The target is a formylmethanofuran dehydrogenase subunit E domain-containing protein from Pseudomonadota.

Target sequence: MNEYSVTVCDQDGIITLTREDLLKYTGYGNVIAAALMIRVCKAAFDRLSPSEPVNRRELYWTLGFCGPGILDCVEMISLAIREGRCLQKPMLDHPQAPMSIGGQFVFDITYRNRSVRIWPDARIFDDEFREQVANWQDKPVSEERQAFLEYKHRKVSQILNEPESTLFTIEHGS

Starting minibinder sequence: SPTLEEVYEELLKIFSGEDREIVERGYAKAKAMEREGNDPEEVLNQFYLYVSYHIGMKALMALRPIVHQ

All structures and binding outcomes described here are computational predictions, and none comes from an experiment.

## Mutant 1: R64S

Arg64, in the binder's fourth helix, hydrogen-bonds to the backbone of target Pro90 and lies against target Met91 and Met99. Replacing it with serine is expected to reduce affinity. The mutant cannot be placed reliably on the target, so its contacts are unknown, but serine is probably too short to reach the arginine's partners. The starting design is kept.

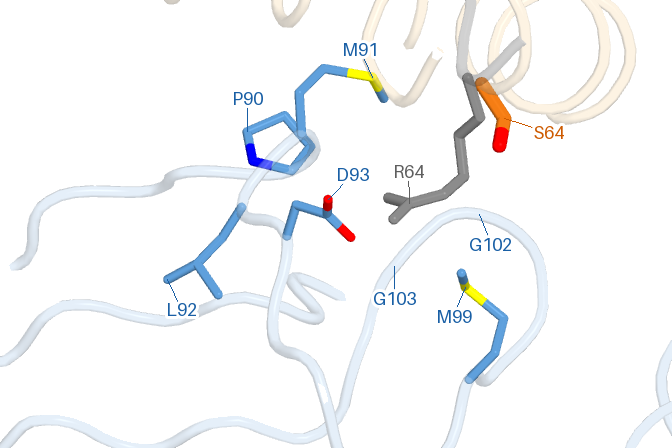
R64S overlaid on the earlier pose near target Pro90, Met91 and Met99, with the old side chain gray, the new one orange and target residues blue. Here and below, any dashes link polar atoms that lie close in one sampled model; the text counts only contacts that most of the models share.

## Mutant 2: N45E

In the binder's third helix, Asn45 hydrogen-bonds to the backbone of target Gln88 and touches target Lys89. N45E is predicted to be neutral and is not adopted. Glutamate loses the hydrogen bond and rests against target Lys89, Pro90 and Met91 without forming a salt bridge. Contacts also shift elsewhere, and the gains and losses may simply cancel.

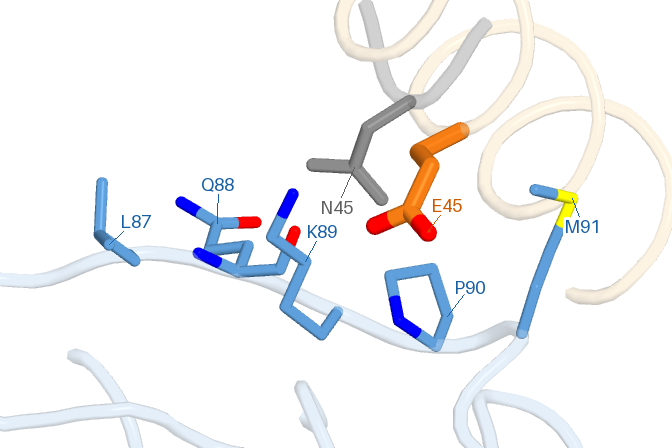
N45E beside target Gln88, Lys89, Pro90 and Met91.

## Mutant 3: L63V

Binder Leu63, in the fourth helix, makes a nonpolar contact with target Met91. With valine in its place, predicted affinity decreases and no dependable binding mode emerges. Valine is still hydrophobic, but it is shorter and less suited to a helix, and either could matter. Leucine stays.

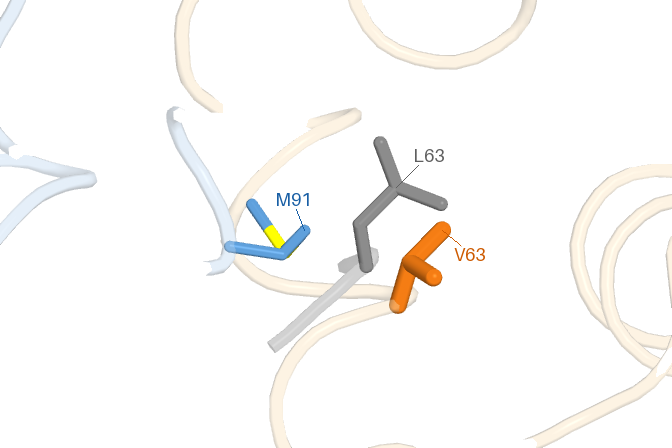
L63V overlaid on the earlier pose beside target Met91.

## Mutant 4: L49N

Leu49 extends from the binder's third helix to target Gln88 and Pro90. Asparagine here is predicted to be deleterious, and the mutant is set aside. Its position on the target is uncertain, though a polar amide is likely a poor substitute for leucine against a proline ring.

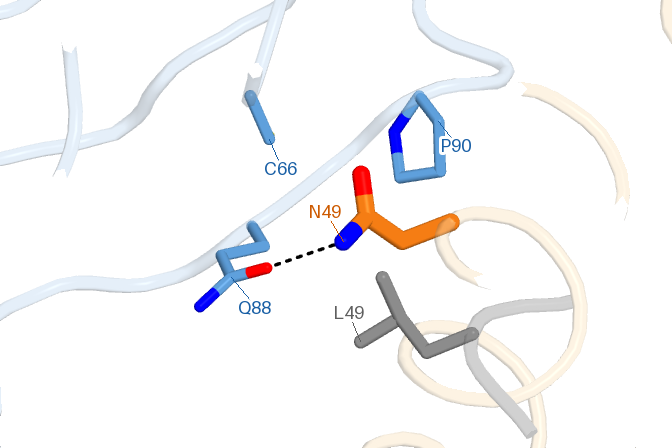
L49N with target Cys66, Gln88 and Pro90.

## Mutant 5: V67Y

Near the end of the binder's fourth helix, Val67 also touches target Met91. V67Y is expected to reduce affinity. There is no trustworthy complex to inspect, but the large ring may not fit among the binder side chains already gathered around that methionine. The starting design remains the best design so far.

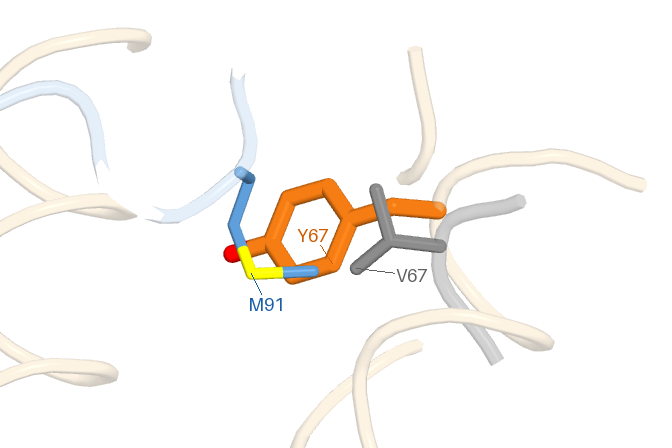
V67Y next to target Met91.

## Mutant 6: L60Y

Binder Leu60, in the fourth helix, contacts target Gly102. When it becomes tyrosine, predicted affinity increases. The ring keeps that contact and extends to target Met91, Met99 and Gly103. Glycines leave the backbone exposed to a flat ring, and methionines pair well with aromatics, so better coverage of this patch is the likely reason. Binder Met57 also gains a contact with target Arg130, while binder Arg64 loses its contact with target Met99. L60Y is carried forward.

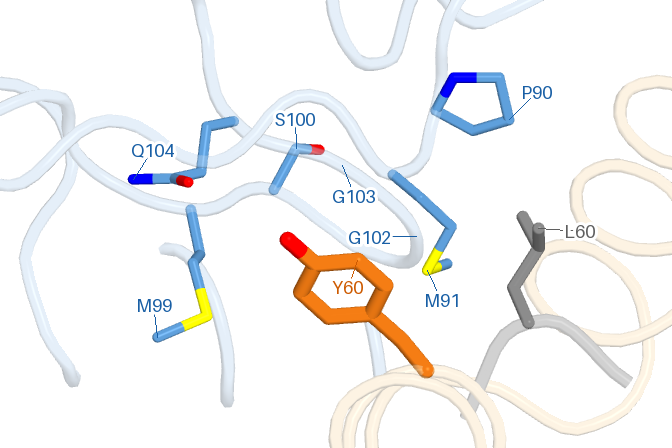
L60Y among target Met91, Met99, Gly102 and Gly103.

## Mutant 7: G56K/R64N

Gly56, in the loop before the binder's fourth helix, only grazes target Ile101. In the best design so far, binder Arg64 forms a salt bridge with target Asp93. Together, G56K/R64N is predicted to be strongly deleterious, leaving no credible placement, and both are dropped. Asparagine cannot supply the salt bridge, and lysine may crowd or strain the loop, but the two effects cannot be separated.

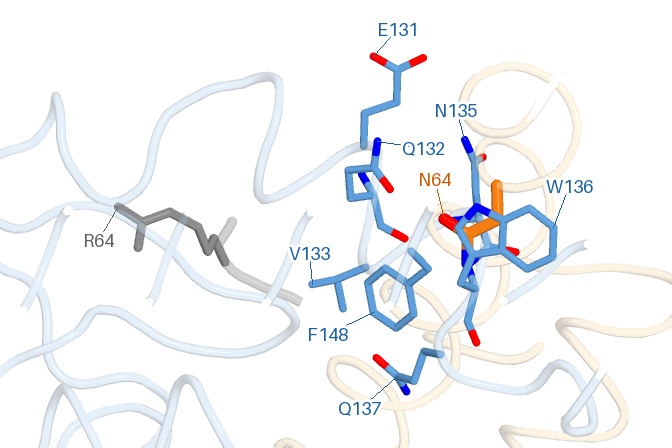
R64N overlaid on the earlier pose, with target residues including Asn135, Trp136 and Gln137.

## Mutant 8: E41Q/N45S

Both positions lie in the binder's third helix. Glu41 forms a salt bridge with target Lys89, while Asn45 hydrogen-bonds to the backbone of target Gln88 and touches target Pro90. Predicted affinity decreases sharply with E41Q/N45S, which is discarded. The binding mode is unresolved. Removing the charge and shortening its neighbor plausibly loosens this part of the interface, though neither can be blamed individually.

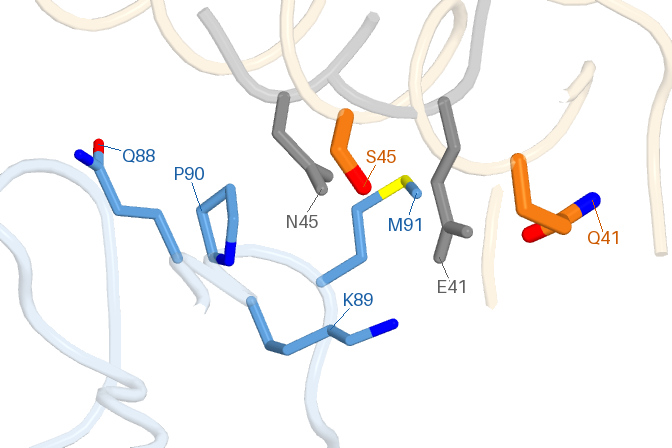
E41Q/N45S near target Gln88, Lys89 and Pro90.

## Mutant 9: L49H/S52Y

Binder Leu49 rests against target Gln88 and Pro90, and binder Ser52, one turn along, brushes target Ile101 and Gly102. L49H/S52Y is expected to reduce affinity greatly, and no convincing complex forms in the model. Histidine may be too polar for its site, or tyrosine too bulky, or both. Neither substitution is kept.

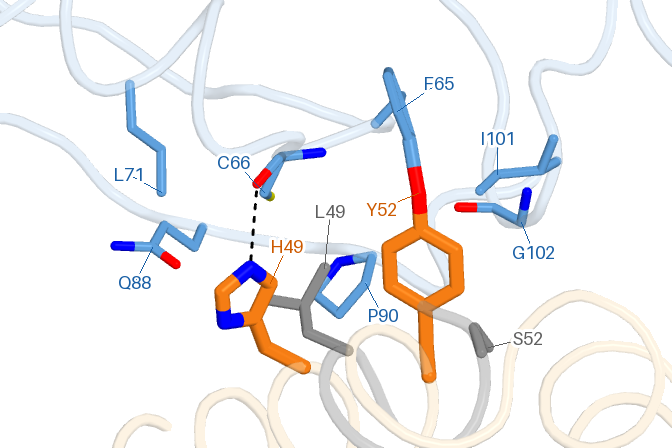
L49H/S52Y with target Cys66, Gln88, Pro90, Ile101 and Gly102.

## Mutant 10: D19E/L63M

Asp19, in the binder's second helix, has no persistent partner on the target, whereas binder Leu63 touches target Met91. D19E/L63M is predicted to be beneficial and becomes the best design so far. Glu19 likewise makes no lasting contact, Met63 still meets target Met91, and binder Tyr60 gains a hydrogen bond to the backbone of target Pro90. A flexible methionine might help the helix settle, but the credit cannot be assigned to either substitution alone.

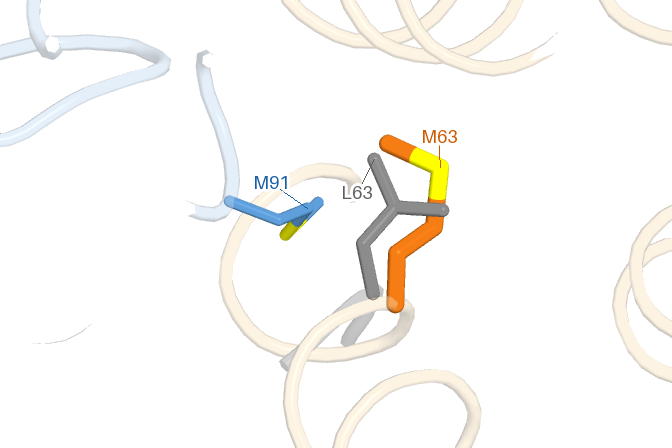
L63M beside target Met91.

## Mutant 11: M63N

This mutant puts asparagine in place of binder Met63, which lies against target Met91. Predicted affinity decreases steeply, and the binder no longer has a well-defined position. Taken with the valine result, this suggests that the site needs a long, nonpolar side chain that sits comfortably in a helix. Methionine is retained.

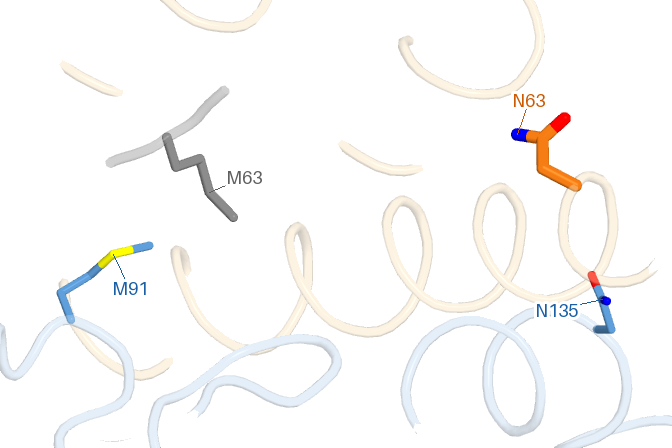
M63N overlaid on the earlier pose with target Met91 and Asn135.

## Mutant 12: P65E

Pro65 sits in the binder's fourth helix and makes no consistent contact with the target. P65E is expected to enhance affinity and is carried forward. Glutamate does not engage the target either. Binder Arg64 gains a contact with target Met91 while binder Met63 loses one, which does little to explain the result. Proline interrupts helical hydrogen bonding, so its removal may steady the segment carrying Arg64, Val67 and His68.

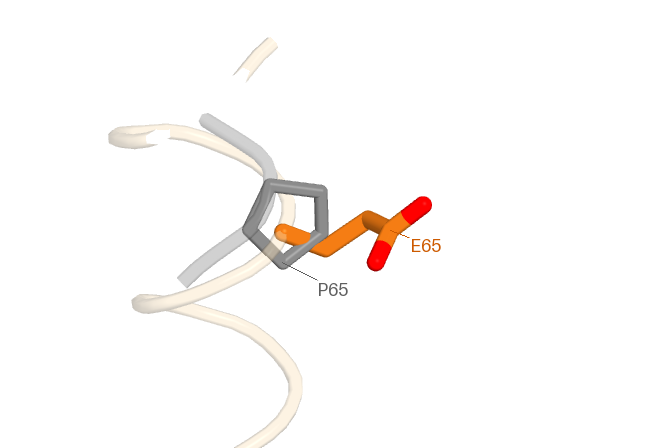
P65E, with no target residue close enough to be drawn.

## Mutant 13: L49Q

In the best design so far, binder Leu49 contacts target Cys66, Gln88 and Pro90. Glutamine is predicted to be deleterious, so leucine stays. Gln49 hydrogen-bonds to target Gln88 and to the backbone of target Cys66, but loses the contact with target Pro90. The new bonds apparently do not repay the lost nonpolar contact and the cost of taking an amide out of water, in line with the other polar replacements here.

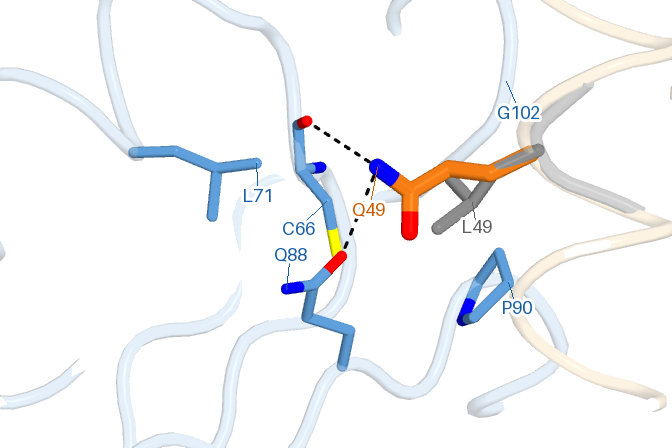
L49Q with target Cys66, Gln88 and Pro90.

## Mutant 14: N45D

Binder Asn45 still hydrogen-bonds to the backbone of target Gln88 and touches target Pro90. With aspartate, predicted affinity increases, and the substitution is adopted. Asp45 keeps the proline contact and exchanges the hydrogen bond for a salt bridge with target Lys89, which also pairs with binder Glu41. Glutamate formed no such bridge in the starting design, so length probably matters as well as charge, although the surrounding binder has changed too.

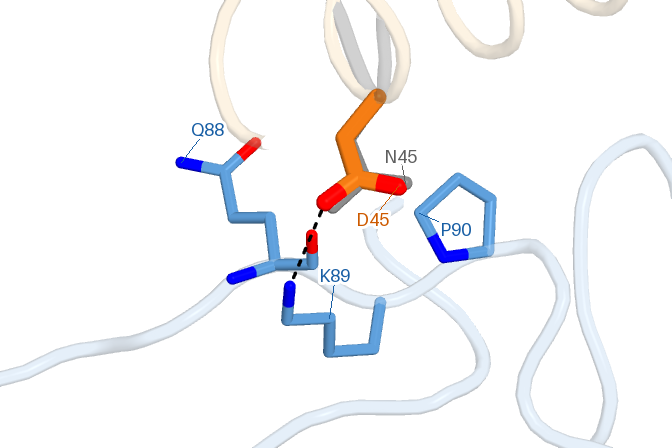
N45D beside target Gln88, Lys89 and Pro90.

## Mutant 15: R64K

Binder Arg64 now lies along target Met91 and Met99, forms a salt bridge with target Asp93 and hydrogen-bonds to target Gln104. R64K leaves predicted affinity essentially unchanged. Lysine loses the Met99 contact but preserves the others, suggesting that reach and positive charge are what count, both of which serine and asparagine lack. Arginine is kept.

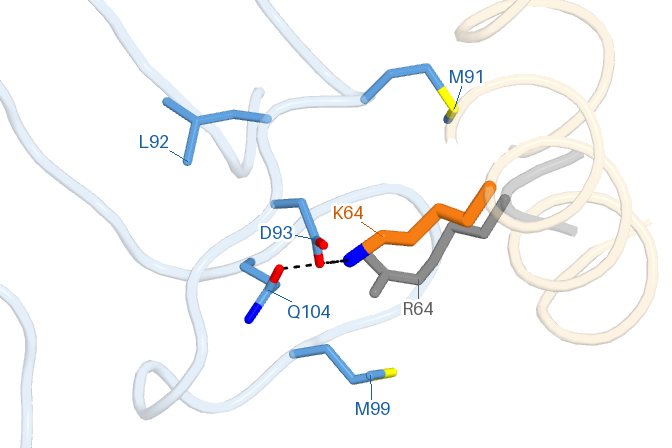
R64K among target Met91, Asp93, Met99 and Gln104.

## Mutant 16: R64K/H68Y

Here the lysine substitution at binder Arg64 is paired with tyrosine at binder His68, which hydrogen-bonds to the backbone of target Met91 and touches target Asp93. The pair is predicted to be neutral and is not adopted. Lys64 behaves as before and Tyr68 reproduces both histidine interactions, while binder Met57 loses a contact with target Ser100. Since R64K alone makes little difference, tyrosine appears to be tolerated without adding anything.

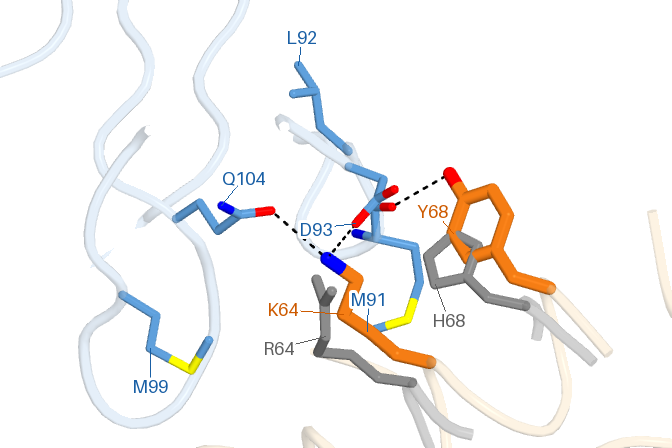
R64K/H68Y with target Met91, Asp93, Met99 and Gln104.

## The resulting design

The best design overall is mutant 14, which carries D19E/N45D/L60Y/L63M/P65E. Its interface is modelled with confidence, and its predicted affinity is far higher than that of the starting design.

Final sequence: SPTLEEVYEELLKIFSGEEREIVERGYAKAKAMEREGNDPEEVLDQFYLYVSYHIGMKAYMAMREIVHQ

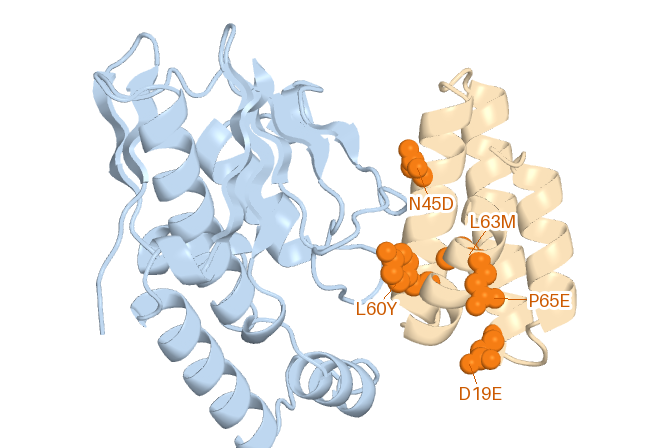
The final complex, with the target pale blue, the binder pale orange and side chains that differ from the start as orange spheres.

## What the predictions favor

The modelled interface rests on the binder's third and fourth helices. At its center, target Met91 is surrounded by binder Tyr48, Tyr60, Arg64 and Val67, with binder His68 bonded to its backbone. The predictions favor tyrosine at binder position 60, where it also covers target Met99, Gly102 and Gly103, and leucine at 49, against target Cys66, Gln88 and Pro90. Position 63 seems to suit methionine or leucine, even though its direct contact comes and goes.

Around this core, the predictions favor complementary charges: binder Glu41 and Asp45 facing target Lys89, and arginine or lysine at binder position 64 reaching target Asp93 and Gln104. Histidine and tyrosine both appear acceptable at 68, and glutamate is preferred to proline at 65.

The binder substitutions to avoid, on these predictions, are polar residues at 49, short ones at 63 or 64, and a bulky ring at 67. G56K, E41Q, N45S and S52Y also warrant caution, though each appears only in an unfavorable pair.